# Mutations in an antibody Fv directed at GbsR

The target is GbsR, a MarR-family DNA-binding transcriptional regulator from Actinomycetes.

Target sequence: MDEQLLDWVERVSAFLTEQYGQPPIAGRILGWLMICDPPEQSAAQIAGAIAASRASLTSNMRLLVGAGLVSKRTRRGERTTYFRMEDDAWERVIRARIASLASFRQLTKAGLDLAGRADPARLRDADRAFAWMAEVFEQAKGPGDA

Starting Fv, numbered sequentially along each chain: VH: QVQLQESGPGLVKPSETLSLTCTVSGFSVAFFPLHWVRQAPGKGLEWLGVISAFGGPLYNTPFTSRLTISVDTSKNQFSLKLSSVTAADTAVYYCARLNHGIFDHWGQGTLVTVSS VL: EIVLTQSPDFQSVTPKEKVTITCRASQSIGKYLHWYQQKPDQSPKLLIKHASTRESGIPSRFSGSGSGTDFTLTINSLEAEDAATYYCQQYDSYPYTFGQGTKLEIK

The two are predicted to dock like this:
Amino acid sequence: MDEQLLDWVERVSAFLTEQYGQPPIAGRILGWLMICDPPEQSAAQIAGAIAASRASLTSNMRLLVGAGLVSKRTRRGERTTYFRMEDDAWERVIRARIASLASFRQLTKAGLDLAGRADPARLRDADRAFAWMAEVFEQAKGPGDA
Amino acid sequence: QVQLQESGPGLVKPSETLSLTCTVSGFSVAFFPLHWVRQAPGKGLEWLGVISAFGGPLYNTPFTSRLTISVDTSKNQFSLKLSSVTAADTAVYYCARLNHGIFDHWGQGTLVTVSS
Amino acid sequence: EIVLTQSPDFQSVTPKEKVTITCRASQSIGKYLHWYQQKPDQSPKLLIKHASTRESGIPSRFSGSGSGTDFTLTINSLEAEDAATYYCQQYDSYPYTFGQGTKLEIK
Repeated sequence: MDEQLLDWVERVSAFLTEQYGQPPIAGRILGWLMICDPPEQSAAQIAGAIAASRASLTSNMRLLVGAGLVSKRTRRGERTTYFRMEDDAWERVIRARIASLASFRQLTKAGLDLAGRADPARLRDADRAFAWMAEVFEQAKGPGDA
Repeated sequence: QVQLQESGPGLVKPSETLSLTCTVSGFSVAFFPLHWVRQAPGKGLEWLGVISAFGGPLYNTPFTSRLTISVDTSKNQFSLKLSSVTAADTAVYYCARLNHGIFDHWGQGTLVTVSS
Repeated sequence: EIVLTQSPDFQSVTPKEKVTITCRASQSIGKYLHWYQQKPDQSPKLLIKHASTRESGIPSRFSGSGSGTDFTLTINSLEAEDAATYYCQQYDSYPYTFGQGTKLEIK
């Protein structure tokens, strides 16, 4: 593996650990599958590329397949399973993040109800910001429509 | 202030289902990976599983057939169900939040005893 | 699964002495290891993150070192309040795993 390429994969992994709490191995799988050629990879090819044990790969791949970020296929007439990143994986990740932020607005609304007559501007400003974000993304077209 | 609190029955009969709820405050269950960890009396810590922002749960291998972790974002809670319990499932059960790869906040733990 | 093996399992120690606890991983985990302290009837408390970074509020007598497969927690000049069980934990990959624990007692 090219040293620069491996470093880039590690940076992708660090981002996903920071932002989504994924174990570094899951982030390395995604980083490799974003850039690999061919785009379909066997478990052996992925484990070799990211220097992971087969056991660690299997456990963490299950998370990614279950989340719909990675698909697995067995080619006709072959016993080997291949993995690739789903075409809409990053749109799914972004939309899931936005949906999770919507639950924060439930807290700001509850806070406004609790504050009652005080009606603090700081809390109203927070609620307005999250409402604006939700409206922008509800009205936005997906990246495939641009 | 971030807090997690486990609740549920302290005594469960063998072969029944152990059911626990973790109620959180100070953050949304939707923003962080949420974990269950247990500790049998006098023993070490054992990781049970996680539910995360990416979706459905991942369970430690010995528990795959018996464990269910779920989240209720409207109540800001997540839960654990462990079916077909035996005395070996007697433990203190902790819920914990993962932040930047760290279990930065734990519940106080709740002892569940499996006894006839 | 990544197995973490701590040494020793148990140690009785005189106050002010230096204590060294080791954790060995069954495969390389880089620096993706934490150390926790657990006192009786309490939840675990983070001491050292990323093998060597002390958590805020943790006394300077605690330090961590190592990478790859071999890690060390050091307590310099042990205090009576340090009587507890200590666990290493890897977070390189699921399933997350803990060492079996090291119980320290004060003589």

All structures and binding outcomes described here are computed rather than measured.

## VH histidine 100 to lysine

Per the model, binding improves over the starting design when VH histidine 100 is mutated to lysine. The starting Fv has no reliable placement on the target, whereas this variant docks with VH Lys100, in CDR-H3, against target Glu18. A long, positively charged side chain plausibly suits this acidic neighbour better than a mostly neutral histidine. The variant becomes the running best.

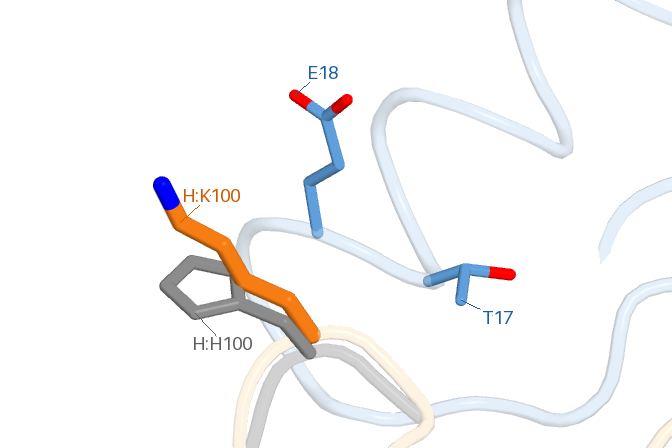
VH histidine 100 to lysine, with the old side chain in gray, the new one in orange, and target Thr17 and Glu18 in blue. Here and below, any dashes link polar atoms that lie close in one sampled model; the text counts only contacts that most of the models share.

## VH phenylalanine 54 to glutamate and proline 57 to serine

Against the running best, VH phenylalanine 54 to glutamate with VH proline 57 to serine is predicted to be far worse. In CDR-H2, VH Phe54 lies against target Tyr20, Gln22, Leu69 and Val93, while VH Pro57 makes no lasting contact. The variant no longer docks convincingly. Lost packing or a more flexible loop could be responsible, and the pair does not separate them.

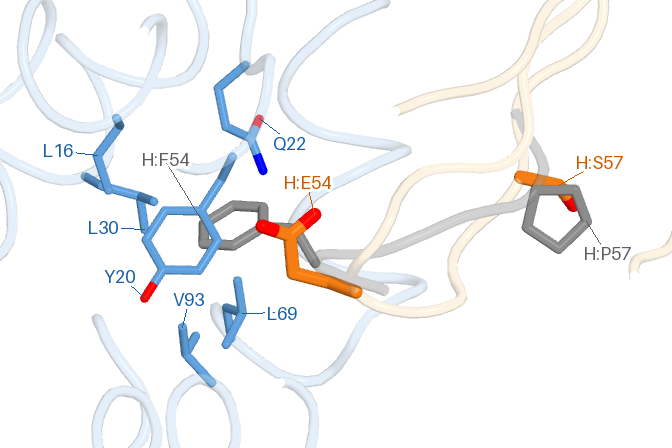
VH phenylalanine 54 to glutamate and proline 57 to serine, with target Tyr20, Gln22, Leu69 and Val93.

## VH phenylalanine 54 to isoleucine and VL tyrosine 32 to threonine

With VH phenylalanine 54 to isoleucine and VL tyrosine 32 to threonine, predicted affinity falls sharply. The mutations replace both the VH Phe54 ring and the CDR-L1 ring that rests on target Pro24, and no dependable complex emerges. The shorter, branched side chains may fail to reach these surfaces, although neither can be blamed individually.

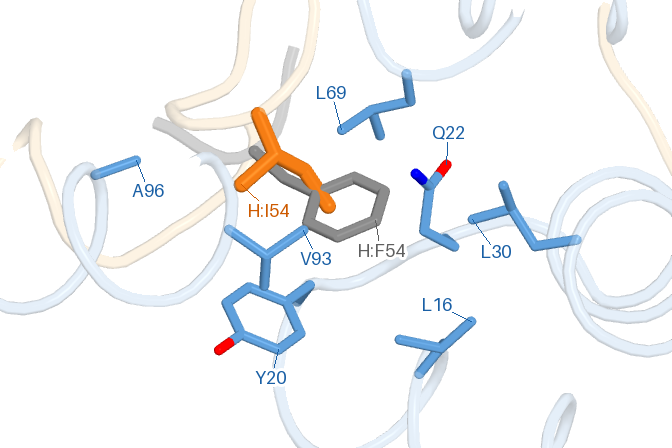
VH phenylalanine 54 to isoleucine, with target Tyr20, Gln22, Leu69 and Val93.

## VH glycine 55 to threonine and VL tyrosine 32 to arginine

After VH glycine 55 to threonine and VL tyrosine 32 to arginine, modelled binding drops far below the running best. Beforehand, VH Gly55 in CDR-H2 grazes target Leu63 and Ala67, and VL Tyr32 covers target Pro24; afterwards, the Fv's placement is uncertain. Arginine might be repelled by nearby target Arg28, or threonine might strain its loop.

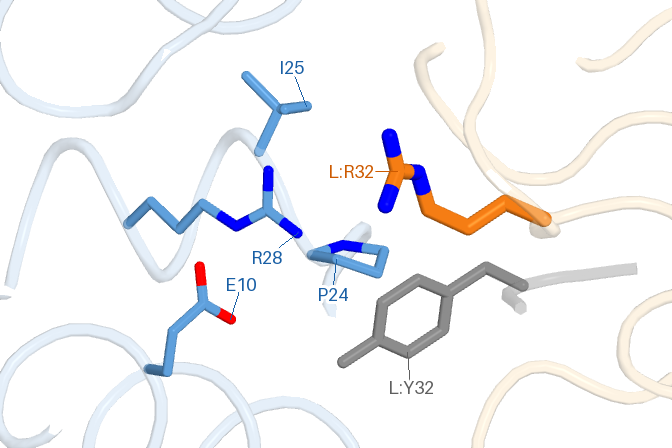
VL tyrosine 32 to arginine, with target Pro24, Ile25 and Arg28.

## VH phenylalanine 31 to leucine and glycine 55 to phenylalanine

Compared with the running best, VH phenylalanine 31 to leucine with VH glycine 55 to phenylalanine is predicted to bind better, and both are carried forward. The new ring meets target Tyr20, Gln22, Leu63, Ala67 and Leu69, while VH Phe54 shifts from target Tyr20 and Gln22 to Ala67, Arg92 and Ala96. In CDR-H1, VH Leu31 keeps target Ser100 but gives up Leu101, and VL Asp92 stops packing against target Ile25. Filling a largely hydrophobic patch probably outweighs these losses, though neither mutation is tested alone.

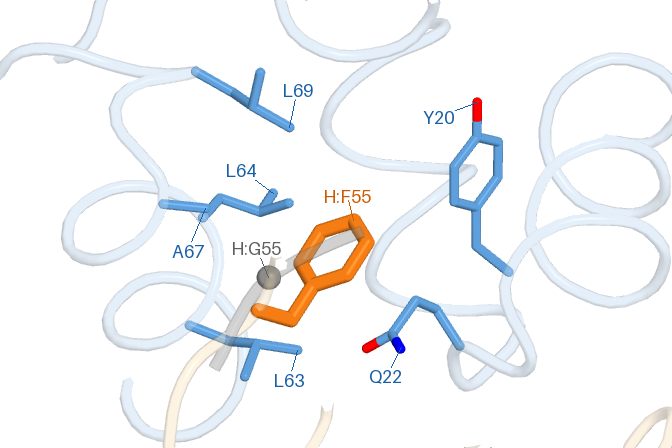
VH glycine 55 to phenylalanine, with target Tyr20, Gln22, Leu63, Ala67 and Leu69.

## VH phenylalanine 54 to tyrosine and VL tyrosine 96 to alanine

With VH phenylalanine 54 to tyrosine and VL tyrosine 96 to alanine, computed affinity falls steeply. The first adds a hydroxyl to a ring surrounded by target Ala67, Leu69, Arg92, Val93 and Ala96. The second removes a CDR-L3 ring that only brushes target Gly21 and Pro23 but may support neighbouring loops. Without a trustworthy structure for the variant, the cause stays open.

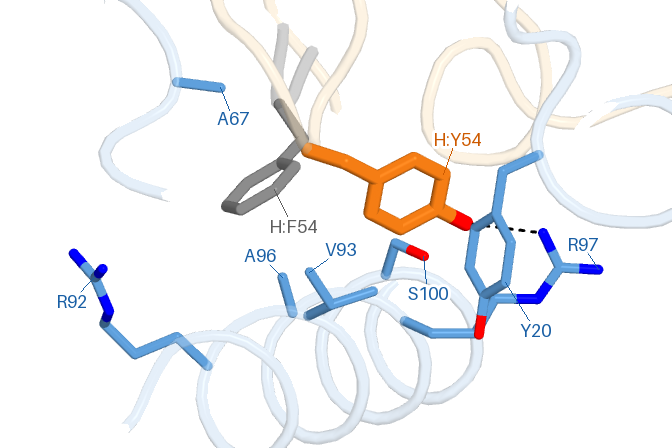
VH phenylalanine 54 to tyrosine, with target Ala67, Arg92, Val93 and Ala96.

## VH serine 52 to asparagine and VL serine 93 to glutamine

Per the model, binding weakens after VH serine 52 to asparagine and VL serine 93 to glutamine. VL Gln93, in CDR-L3, stays against target Ile25 and adds a hydrogen bond to Ser56. In CDR-H2, the faint contact of VH residue 52 moves from target Gln22 to Tyr20. Meanwhile, VH Phe54 loses target Ala67 and Arg92, and VH Phe55 loses target Tyr20. The new bond apparently cannot repay the disturbed packing.

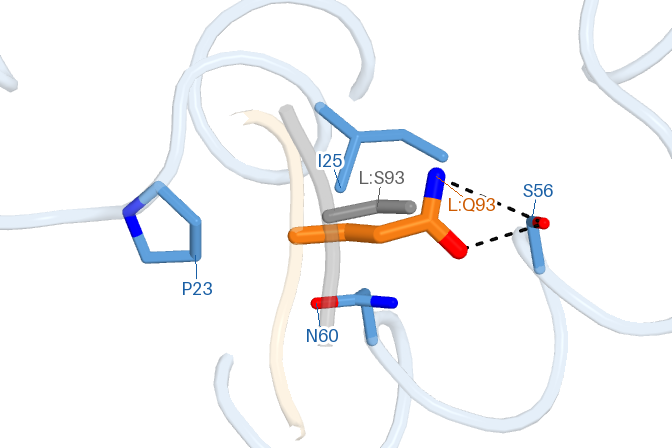
VL serine 93 to glutamine, with target Ile25, Ser56 and Asn60.

## VH phenylalanine 55 to leucine

Set against the running best, VH phenylalanine 55 to leucine is predicted to be far worse. Leucine retains target Gln22 and Leu63 but misses Tyr20, Ala67 and Leu69, and VH Phe54 parts from target Ala67 and Arg92. Hydrophobicity alone thus seems insufficient, as the patch appears to need the breadth of a ring.

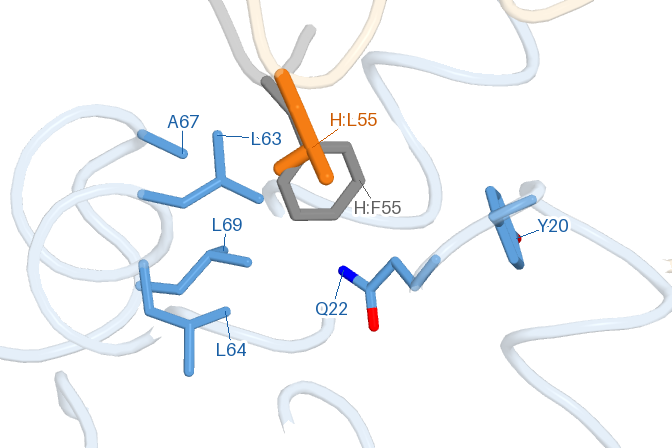
VH phenylalanine 55 to leucine, with target Tyr20, Gln22, Leu63, Ala67 and Leu69.

## VH glycine 56 to leucine

With VH glycine 56 to leucine, expected affinity falls greatly. This CDR-H2 glycine has no persistent target contact, so contacts do not explain why the variant lacks a credible binding mode. The loop may need a backbone conformation that glycine adopts more easily.

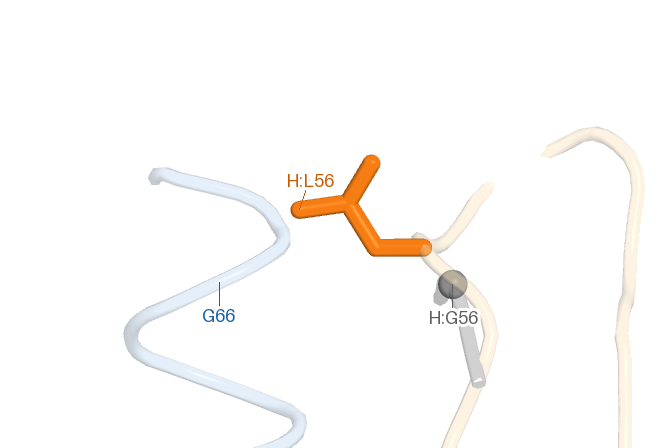
VH glycine 56 to leucine, with target Gly66.

## VH proline 33 to histidine

After VH proline 33 to histidine, modelled binding moves sharply downward from the running best. The CDR-H1 histidine keeps proline's contact with target Gly21 and adds a hydrogen bond to the Tyr20 backbone, but VH Phe55 loses its contact with that tyrosine. The bulkier, less constrained residue may unsettle the surrounding fit.

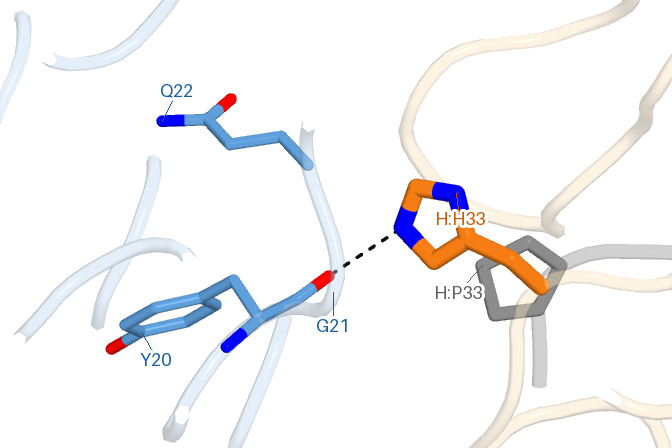
VH proline 33 to histidine, with target Tyr20, Gly21 and Gln22.

## VH phenylalanine 54 to glutamate

Relative to the running best, VH phenylalanine 54 to glutamate is predicted to bind far better, and it is carried forward. Glutamate gives up target Ala67, Leu69 and Arg92, keeps Val93 and Ala96, reaches Tyr20 and forms a salt bridge with Arg97. Packing also appears between VH Ala30 and target Ser100, VH Phe55 and target Leu64, and VH Leu58 and target Arg62.

Charge pairing is a likely source of the gain. The same mutation fares badly in the earlier variant, which includes VH Ser57 and lacks VH Leu31 and Phe55. Glutamate may pay off only when a neighbouring ring fills the hydrophobic patch, or when VH Pro57 holds the loop.

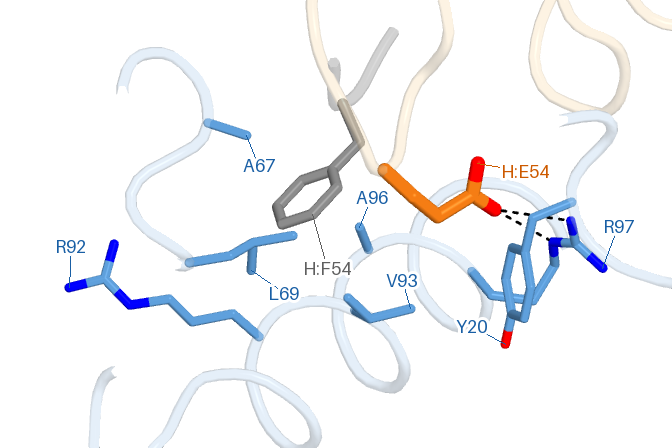
VH phenylalanine 54 to glutamate, with target Tyr20, Val93, Ala96 and Arg97.

## VH alanine 30 to serine

With VH alanine 30 to serine, predicted affinity stays about where it is, and alanine is retained. Either CDR-H1 residue sits against target Ser100 and makes a backbone hydrogen bond to it, so the hydroxyl seems to add little.

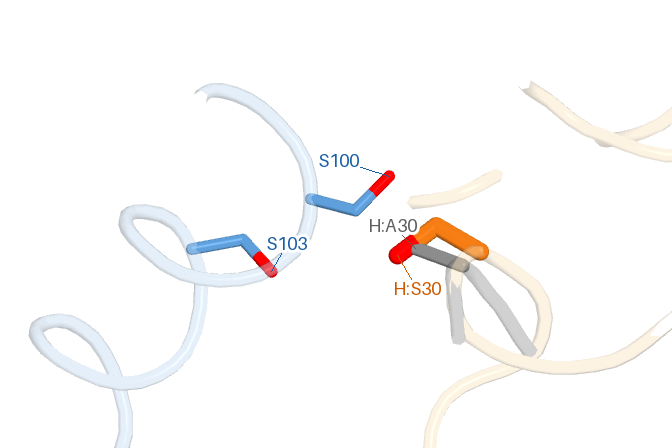
VH alanine 30 to serine, with target Ser100 and Ser103.

## VH phenylalanine 55 to tyrosine

Per the model, binding declines after VH phenylalanine 55 to tyrosine. The ring keeps most of its neighbours, exchanges target Leu16 for Ala67 and hydrogen-bonds to Gln22, while VL Asp92 regains packing against target Ile25. However, VL Tyr94 loses its own bond to target Gln22, and VH Pro33 leaves target Gly21. The hydroxyl may be competing for an already satisfied partner.

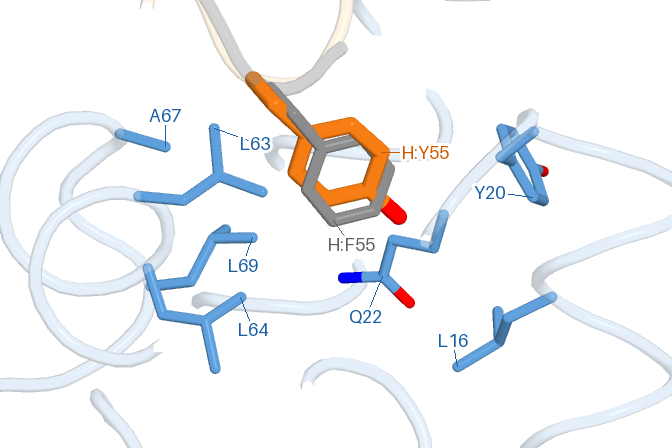
VH phenylalanine 55 to tyrosine, with target Leu16, Tyr20, Gln22, Leu63 and Ala67.

## VL tyrosine 94 to leucine

Compared with the running best, VL tyrosine 94 to leucine is predicted to be worse. This CDR-L3 position keeps its contact with target Pro23 and its backbone hydrogen bond to Asn60, but loses the bond to Gln22 and the packing against Leu63. Added packing between VL Asp92 and target Ile25 does not compensate, suggesting that tyrosine's reach and polar tip are useful here.

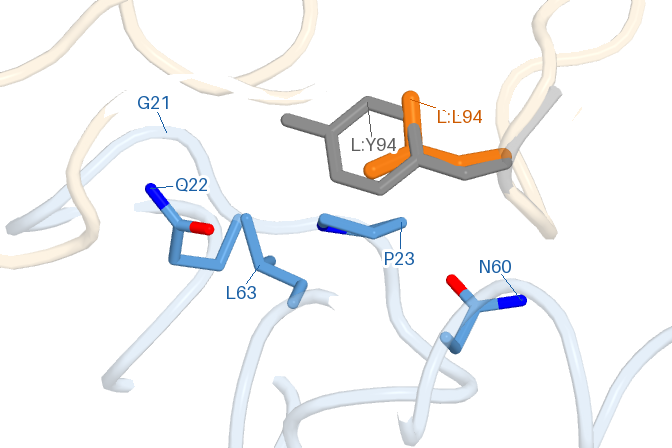
VL tyrosine 94 to leucine, with target Gln22, Pro23, Asn60 and Leu63.

## VH phenylalanine 55 to glycine and VL tyrosine 32 to phenylalanine

With VH phenylalanine 55 to glycine and VL tyrosine 32 to phenylalanine, computed affinity falls heavily. Glycine vacates the patch formed by target Leu16, Tyr20, Gln22, Leu63, Leu64 and Leu69, whereas the ring beside target Pro24 loses only its hydroxyl. No well-defined complex remains. The single mutations at VH position 55 make glycine the likelier cause, but a VL contribution cannot be excluded.

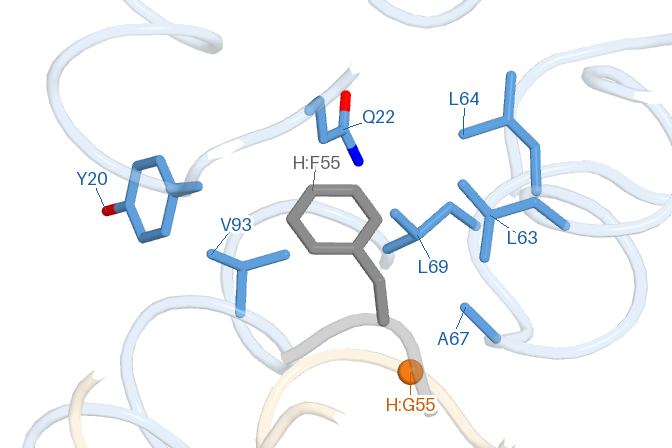
VH phenylalanine 55 to glycine, with target Tyr20, Gln22, Leu63, Leu64 and Leu69.

## The resulting design and the target's preferences

The best design overall combines VH histidine 100 to lysine, phenylalanine 31 to leucine, glycine 55 to phenylalanine and phenylalanine 54 to glutamate. It is predicted to bind far better than the start, with a confidently modelled interface.

Final sequence: VH: QVQLQESGPGLVKPSETLSLTCTVSGFSVALFPLHWVRQAPGKGLEWLGVISAEFGPLYNTPFTSRLTISVDTSKNQFSLKLSSVTAADTAVYYCARLNKGIFDHWGQGTLVTVSS VL: EIVLTQSPDFQSVTPKEKVTITCRASQSIGKYLHWYQQKPDQSPKLLIKHASTRESGIPSRFSGSGSGTDFTLTINSLEAEDAATYYCQQYDSYPYTFGQGTKLEIK

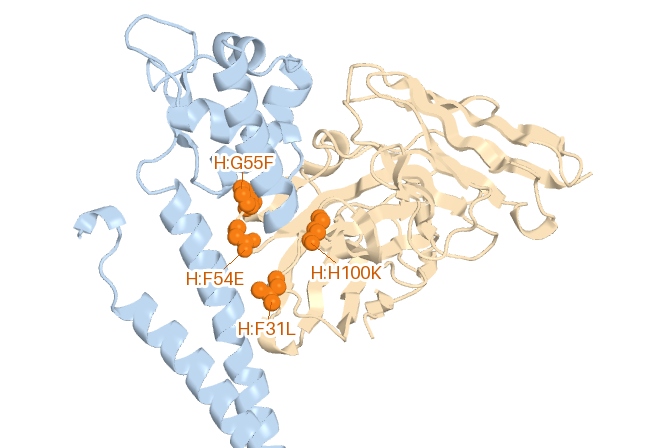
The final complex, with the target in pale blue, the binder in pale orange, and side chains that differ from the start as orange spheres.

The predictions favor a hydrophobic centre flanked by complementary charges. VH position 55 prefers phenylalanine to leucine or tyrosine among target Tyr20, Leu63 and Leu69. On either side, VH Glu54 and VH Lys100 form salt bridges with target Arg97 and Glu18, respectively. VL position 94 prefers tyrosine, which spans target Gln22, Pro23 and Leu63. Supporting contacts, whose individual worth is untested, include VL Asp92 with target Arg28, VL Ser93 with target Asn60, VL Tyr32 with target Pro24, and VH Leu31 with target Ser100 and, in the final complex, Leu101.

The predictions also favor keeping VH Pro33 and Gly56, while VH position 30 accepts alanine or serine. They disfavor shrinking the rings at VH position 55 and VL position 94, and adding hydrogen bonds at the expense of existing packing.